Point mutations in a minibinder against mannose-6-phosphate isomerase

The target was mannose-6-phosphate isomerase, of the cupin superfamily.

Target sequence: MNIQVVNFEEKFAMISELHSYKVIAQMNDCHFKLVRMKREFIWHSHPETDEVFMIIDGSMQIDLRDRTLTLKQGEMVVIPKGIEHKPSSREECKILLIEPAGTINTGNAGGNLTDVELEWI

Starting binder: QPNKPEDEYTPEEKYAALKENFGWMAEALEKGYGSEAAFYAQPIFAYGGTPDQIIDFAKKRAESANLKEREYYQKFIEALEALR

Here is the predicted structure of the unmutated complex.
């Protein structure tokens, strides 16, 4: 049996690259991913899947078409499928994302340079 | 308050975003950080217009770039030209 405690600080120390998504756990079909985020991403949505943003360290904004969400350390939100959103932060923010395996981080915005690999750590 | 779509950004807003993201992308590529570079490439495609316009912008940025950055702009331009 391979039951391991995940320590977020230890796992984030293994991540040097901004916007590099690392899988740290799986529950059923959902991946738990860590990412260091900074700066502004593009508007996108995930038509088939919900997405959790949970702030481990720092703060961030998530723009929605009708309002802006501000998330601080210790806070989380579920972005339902189909909801357009644009994440941003002025300073680095350490985030836990929870979403089904195979979810593309750019969602419906796509493009030729989307994230192509997920590493487990 | 509604947040505006990217196609409602002013030309000045788009140009500033292009300049910043090209710079950050070049730095990421120098470090071998492909995932980070891909993140910065997304606003470039969103704000840069057609592939030809993005290539022209990248060529102008490369003219003032240091040697390492110039190599990365050339690789980026080559990738875009392959998509035409």
């Amino acid at each position: 049996m391979n039951i391991q405690v995940v320590n977020f600080e230890e796992k984030f120390a293994m991540i040097s690259e901004l916007h590099s998504y690392k899988v740290i756990a799986q529950m059923n079909d959902c991946h738990f991913k860590l990412v260091r985020m900074k700066r502004e991403f593009i508007w996108h949505s995930h038509p088939e899947t919900d997405e959790v943003f949970m702030i481990i360290d720092g703060s961030m904004q998530i723009d929605l078409r009708d309002r802006t969400l501000t998330l601080k350390q210790g806070e989380m939100v579920v972005i339902p499928k189909g909801i357009e959103h644009k994440p941003s932060s002025r300073e680095e923010c350490k985030i836990l994302l929870i979403e089904p395996a195979g979810t593309i981080n750019t969602g419906n915005a796509g493009g030729n340079l989307t994230d192509v690999e997920l590493e487990w750590i | 308050q509604p947040n505006k779509p990217e196609d409602e950004y002013t030309p000045e807003e788009k140009y500033a975003a292009l300049k910043e993201n090209f710079g950050w992308m070049a730095e990421a590529l120098e470090k071998g950080y492909g995932s980070e570079a891909a993140f910065y490439a997304q606003p470039i495609f969103a704000y840069g217009g057609t592939p030809d316009q993005i290539i022209d912008f990248a060529k102008k940025r490369a003219e003032s770039a240091n040697l390492k950055e110039r190599e990365y702009y050339q690789k980026f331009i080559e990738a875009l030209e392959a998509l035409r």

All structures, and all verdicts on whether binding rose, fell or held, were computed rather than measured.

The first mutant changed binder leucine 80 to threonine, in helix 4, where the leucine had no steady target contact. The predicted effect on binding was an improvement, so this mutant became the reference, the best design so far, on which further mutations were made. Thr80 only grazed target Leu113, but binder Leu83 now packed against that residue. The smaller side chain may have let the helix settle closer.

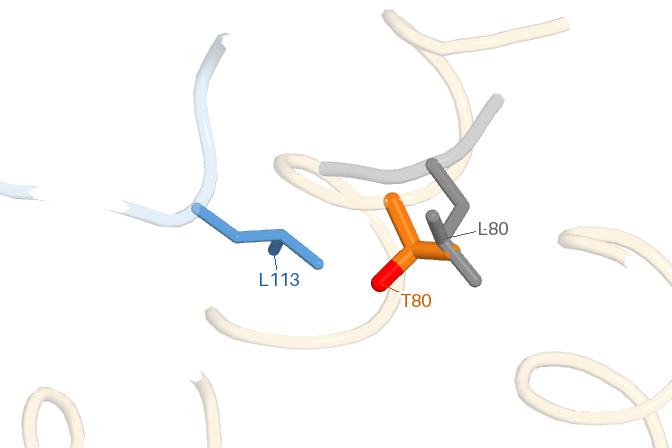
Leucine 80 to threonine near target Leu113, with the old binder laid onto the new pose, the old side chain gray, the new one orange and target residues blue. Here and below, any dashes link polar atoms that lie close in one sampled model; some don't hold up in repeat predictions, and the text doesn't count them.

Next came alanine 82 to phenylalanine, at another helix 4 position without lasting target contact. Following this mutation, the modelled complex was less stable, and the reference stayed. The ring found no partner, and binder Asn3 and Tyr9 lost hydrogen bonds to target Arg67 and Lys86. The contacts did not explain these distant losses.

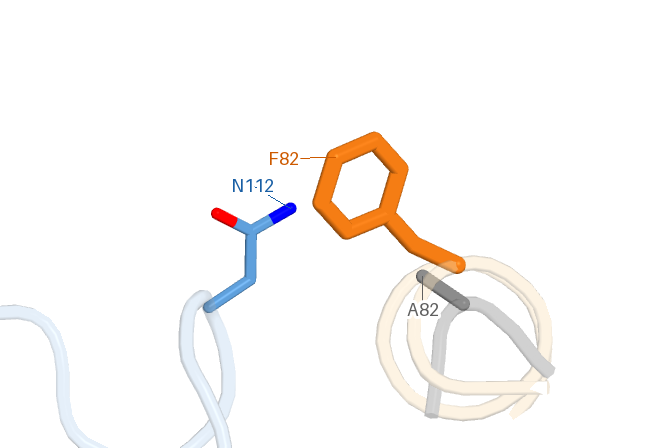
Alanine 82 to phenylalanine, with target Asn112.

Glutamate 6 to alanine altered the binder's N-terminal loop, where the glutamate lay against target Trp43 and formed a salt bridge with target Arg65. The predicted consequence was weakened binding, and the mutation was dropped. Alanine hardly reached Trp43, and binder Asn3 and Tyr9 lost hydrogen bonds. Removing both the packing and the charge probably loosened the loop.

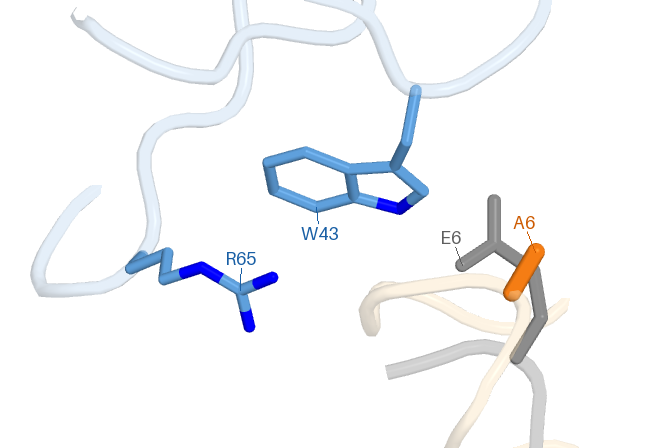
Glutamate 6 to alanine, with target Trp43 and Arg65.

Alanine 38 to methionine changed a helix 2 residue that rested on target Leu113. It probably left the binder holding the target far less tightly, by prediction, and was discarded. Met38 still touched Leu113, as binder Ala79 now did, but binder Leu83 lost its contact there. The longer side chain seemed to crowd a spot suited to a methyl group.

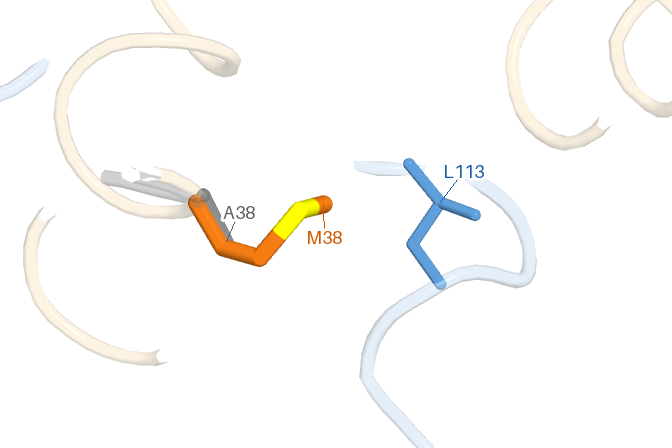
Alanine 38 to methionine, with target Leu113.

The next mutant combined proline 5 to arginine with serine 35 to lysine. Pro5 had only brushed target Arg65, while Ser35, in helix 2, touched target Ser20 and hydrogen-bonded to target Asp115 and, through its backbone, Glu17. With both mutations present, predicted binding appeared enhanced, and this became the reference. Arg5 packed against target Trp43 and Arg65 and formed a salt bridge with target Glu84, perhaps offsetting the like charge of Arg65. Lys35 kept the Glu17 and Ser20 contacts and, in later models, paired with Asp115. Either mutation could have supplied the gain.

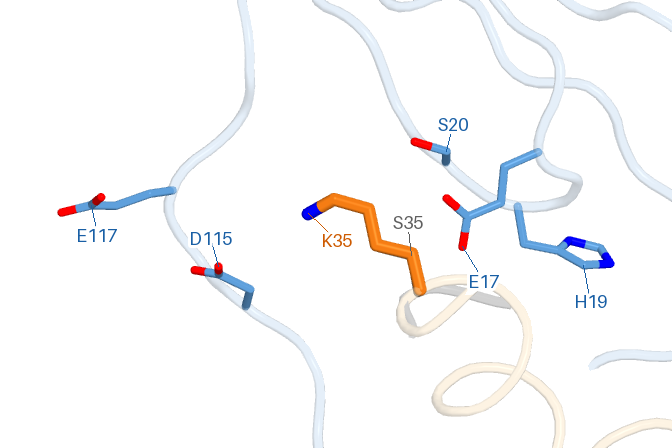
Serine 35 to lysine, with target Glu17, Ser20 and Asp115.

Asparagine 3 to serine, lysine 4 to proline and glutamate 6 to proline came together. Asn3 had touched target Trp43 and Asp63 and hydrogen-bonded to target Leu64, Arg65, Arg67 and Thr68. Lys4 and Glu6 both hydrogen-bonded to Trp43, and Glu6 also packed on it and target Ile42. The computed effect was a reduction in binding, so the reference stood. Ser3 bonded to Asp63, but both prolines barely met Trp43. Proline lacks a backbone NH and restricts the chain, which may have spoiled the loop's fit.

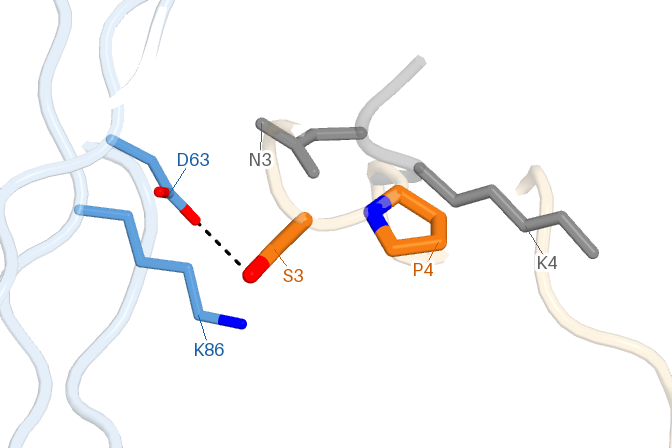
Asparagine 3 to serine and lysine 4 to proline, with target Asp63 and Lys86 and the old binder laid onto the new pose.

Glutamine 1 to tryptophan was paired with threonine 80 to leucine. Gln1 had leaned on target Arg65, and Thr80 had skimmed target Leu113. Following these mutations, the modelled complex was much less stable, and neither was kept. Trp1 lay on a different target patch, Arg39, Glu40 and Ser88 to Arg90, while binder Asn3 lost bonds to target Arg65 and Arg67. The tryptophan may have pulled the terminus away, though the mutant also undid the earlier gain at position 80.

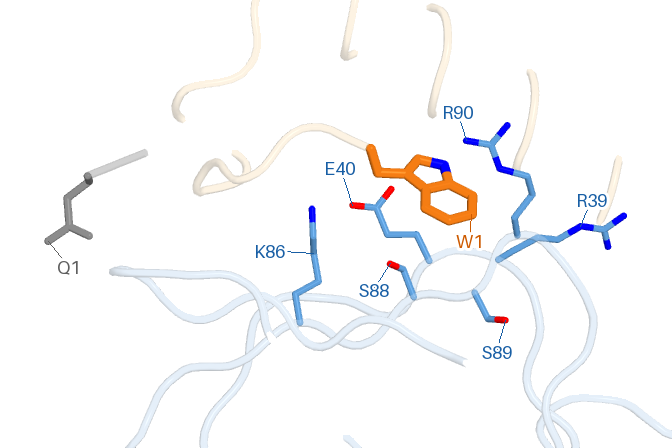
Glutamine 1 to tryptophan, with target Arg39, Glu40 and Ser88 to Arg90 and the old binder laid onto the new pose.

Arginine 5 to tryptophan came with glutamate 36 to isoleucine. Arg5 had contacted target Trp43, Arg65 and Glu84, while Glu36, in helix 2, packed on target Glu17 and Leu18 and bonded to Glu17 through its backbone. The predicted consequence was greatly weakened binding, and the pair was rejected. The mutant could not be placed reliably on the target. Losing the Glu84 salt bridge and putting a beta-branched residue near the helix start were both plausible causes.

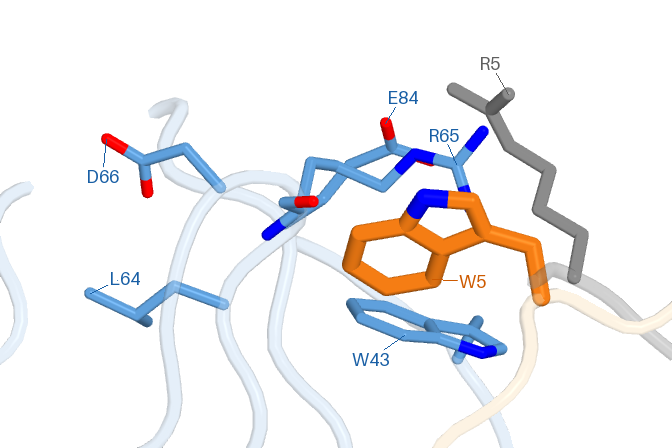
Arginine 5 to tryptophan, laid onto the earlier pose, with target Trp43, Arg65 and Glu84.

Glutamate 6 to arginine reversed the charge of the binder residue lying against target Ile42 and Trp43. The model suggested that this left the binder attached less tightly, so Glu6 stayed. Arg6 made only glancing contact with Trp43, and the hydrogen bond to that residue's backbone was gone. As with alanine, the loss of glutamate's fit there seemed the simplest explanation.

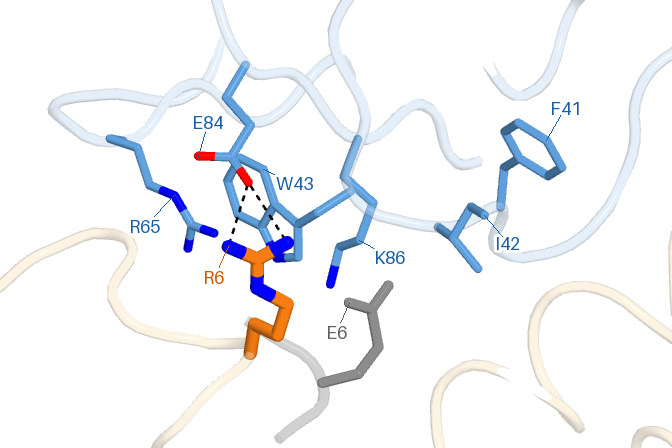
Glutamate 6 to arginine, with target Ile42, Trp43, Arg65 and Lys86.

Another mutant joined asparagine 3 to serine, leucine 18 to isoleucine and proline 43 to valine. Asn3 held its network along target Asp63 to Thr68, Leu18 in helix 1 had no steady target contact, and Pro43 in helix 2 touched target Ile42. In their presence, computed binding appeared enhanced, and all three entered the reference. Ser3 hydrogen-bonded to target Asp63 and Lys86, and binder Pro2 settled on target Asp63 and Arg67. Val43 covered target Phe41 as well as Ile42, both of which binder Gln42 released, and Ile18 stayed out of contact. Credit could not be divided, but the result suggested that the prolines had hurt the earlier Ser3 mutant.

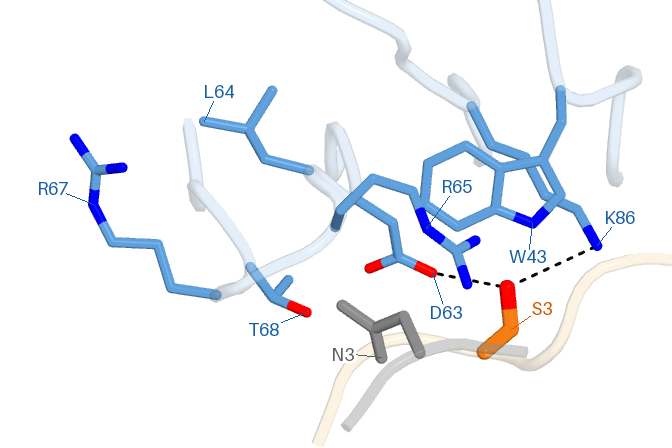
Asparagine 3 to serine, with target Asp63, Arg67, Thr68 and Lys86.

Alanine 46 to tyrosine enlarged a helix 2 residue that sat on target Ile42. Against the reference, the predicted effect was reduced binding, and alanine was retained. Tyr46 reached target Trp43 too, but binder Glu6 lost Ile42 and binder Arg5 lost its salt bridge with target Glu84. The ring probably competed with the N-terminal loop for space.

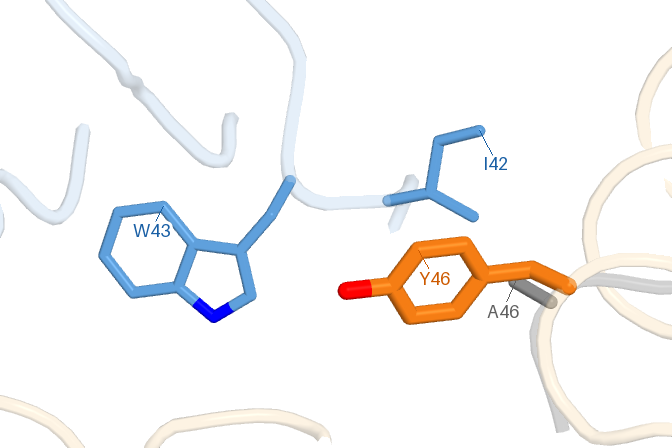
Alanine 46 to tyrosine, with target Ile42 and Trp43.

Serine 3 to tryptophan and glutamate 36 to tryptophan replaced the binder residues that contacted target Asp63 and Lys86, and target Glu17 and Leu18, respectively. Following the pair, the complex was predicted to be far less stable, and the reference was unchanged. No trustworthy binding arrangement emerged. Either large ring might have been too bulky for a site where the binder's backbone bonded directly to the target.

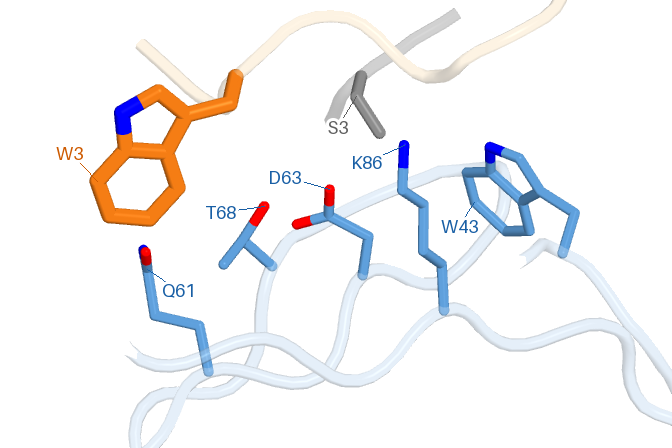
Serine 3 to tryptophan, laid onto the earlier pose, with target Asp63 and Lys86.

Glutamine 42 to threonine was tested with leucine 83 to alanine. Gln42 had touched target Thr106, and Leu83 target Asn112 and Leu113. The computed consequence was roughly preserved binding, which left the reference in place. Thr42 packed on target Phe41 and Ile42 instead, and Ala83 kept only Asn112. Either both mutations mattered little, or a gain cancelled a loss.

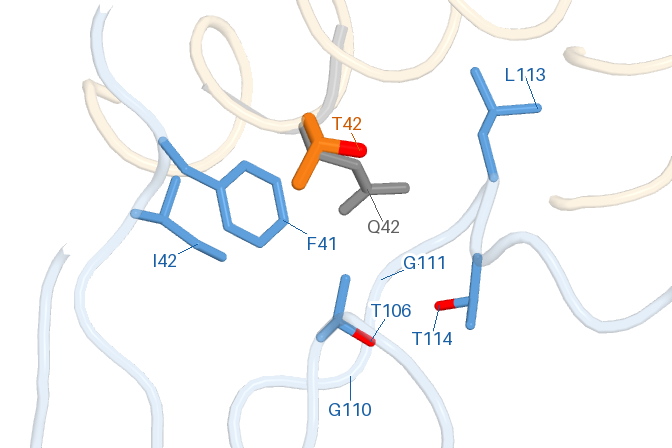
Glutamine 42 to threonine, with target Phe41, Ile42 and Thr106.

Glutamine 1 to asparagine, arginine 5 to glutamine and glutamate 6 to arginine followed. Gln1 had just reached target Thr68, Arg5 had paired with target Glu84, and Glu6 had packed on target Ile42 and Trp43. The modelled binder probably held on less tightly, and the set was dropped. Asn1 had no steady contact, Gln5 made only a backbone bond to target Arg65, and Arg6 sat near that like charge. Binder Pro2 lost its packing too. Arg6 had already lowered predicted binding alone, so it may have sufficed here.

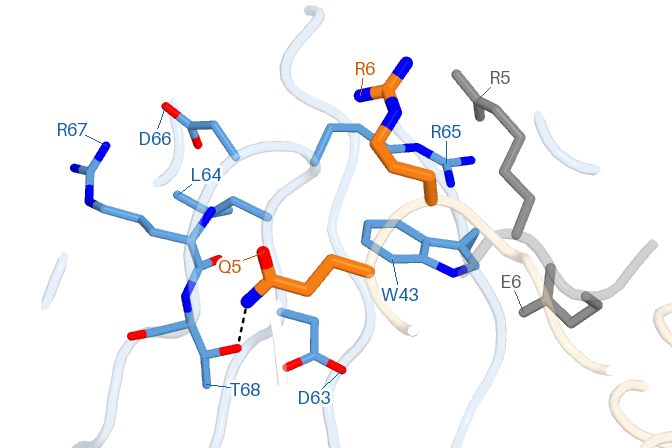
Glutamate 6 to arginine and arginine 5 to glutamine, with target Trp43 and Arg65 and the old binder laid onto the new pose.

Lysine 35 to threonine and glutamate 36 to proline changed the start of helix 2. Both old residues had bonded to target Glu17 through their backbones, and Lys35 had a salt bridge with target Asp115. With these mutations, predicted binding appeared sharply diminished, and they were discarded. Thr35 touched target Tyr21 and Pro36 touched target Glu17, His19 and Ser20, but the salt bridge and the backbone bonds from binder positions 34 to 36 all vanished. Proline's missing NH likely helped break this anchor.

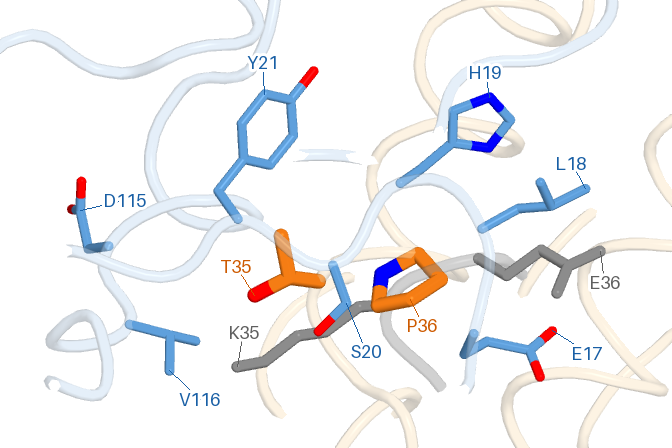
Lysine 35 to threonine and glutamate 36 to proline, with target Glu17 to Tyr21 and Asp115.

Glutamate 6 to aspartate, tryptophan 24 to tyrosine and phenylalanine 39 to tyrosine were made together. Glu6 had contacted target Ile42 and Trp43, Trp24 in helix 1 had lain on target Arg39, and Phe39 in helix 2 on target His19, Glu40 and Phe41. The predicted effect on binding was a reduction, and none was kept. Both tyrosines preserved the packing, and Tyr39 added hydrogen bonds to the backbone of Glu40 and Phe41. Asp6, however, scarcely reached Trp43, making its shorter side chain a suspect despite the conserved charge.

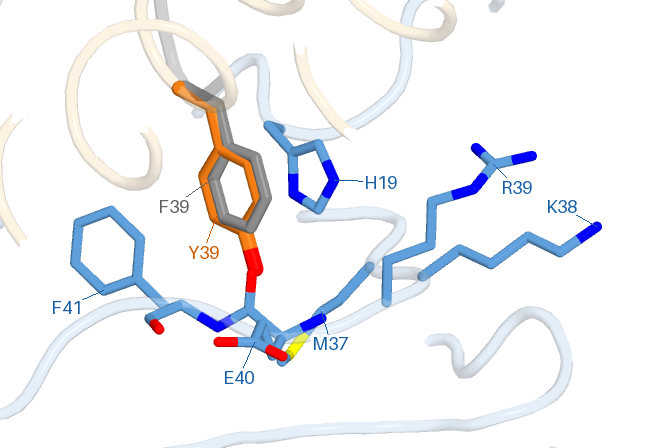
Phenylalanine 39 to tyrosine, with target His19, Glu40 and Phe41.

Arginine 5 to aspartate and tryptophan 24 to aspartate replaced the binder residues that packed on target Trp43 and Arg65, and on target Arg39, respectively. Following these mutations, the computed complex was much less stable, and the reference held. Asp5 formed a salt bridge with Arg65 and Asp24 with Arg39, but the old packing and the bridge to target Glu84 disappeared. Binder Glu6 also left target Ile42 and Trp43, and binder Tyr40 lost its hydrogen bond to Arg39. Exposed charge pairs apparently could not replace those contacts.

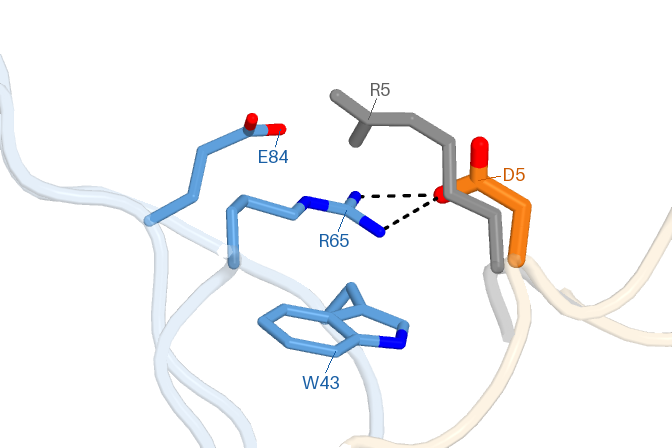
Arginine 5 to aspartate, with target Trp43, Arg65 and Glu84.

The best design overall carried serine 3, arginine 5, isoleucine 18, lysine 35, valine 43 and threonine 80. It was predicted to bind far better than the starting binder, with a confidently modelled interface.

Final binder: QPSKREDEYTPEEKYAAIKENFGWMAEALEKGYGKEAAFYAQVIFAYGGTPDQIIDFAKKRAESANLKEREYYQKFIEATEALR

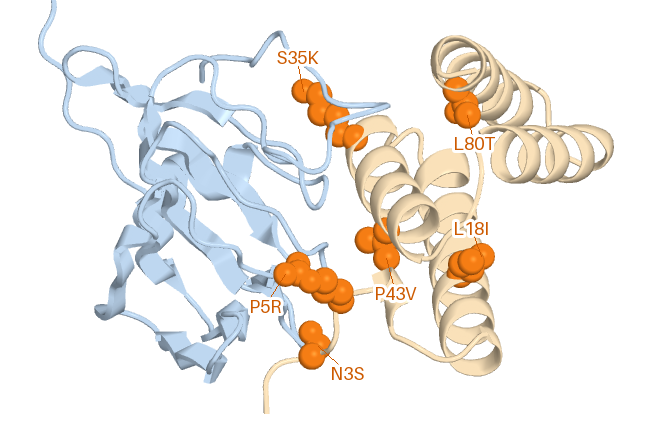
The final complex, with the target pale blue, the binder pale orange and side chains that differ from the start as orange spheres.

For this target, the predictions favored an N-terminal loop with a small polar residue at binder position 3 for target Asp63 and Lys86, arginine at 5 for target Trp43 and Glu84, and glutamate at 6 against target Ile42 and Trp43. They favored backbone bonds from binder positions 34 to 36 to target Glu17, with lysine at 35 near target Asp115 and glutamate at 36. The best model packed binder Trp24 and Tyr40 on target Arg39, Phe39 and Val43 around target Phe41, and Phe76 and Leu83 on target Leu113, with alanine at 38 and 46 and threonine at 80. Many of these preferences came from combined mutations and remained tentative.

The predictions disfavored added bulk at binder positions 38, 46 and 82, any tested replacement of Glu6, and mutants with prolines at 4, 6 or 36, tryptophans at 1, 3, 5 or 36, or packing traded for salt bridges.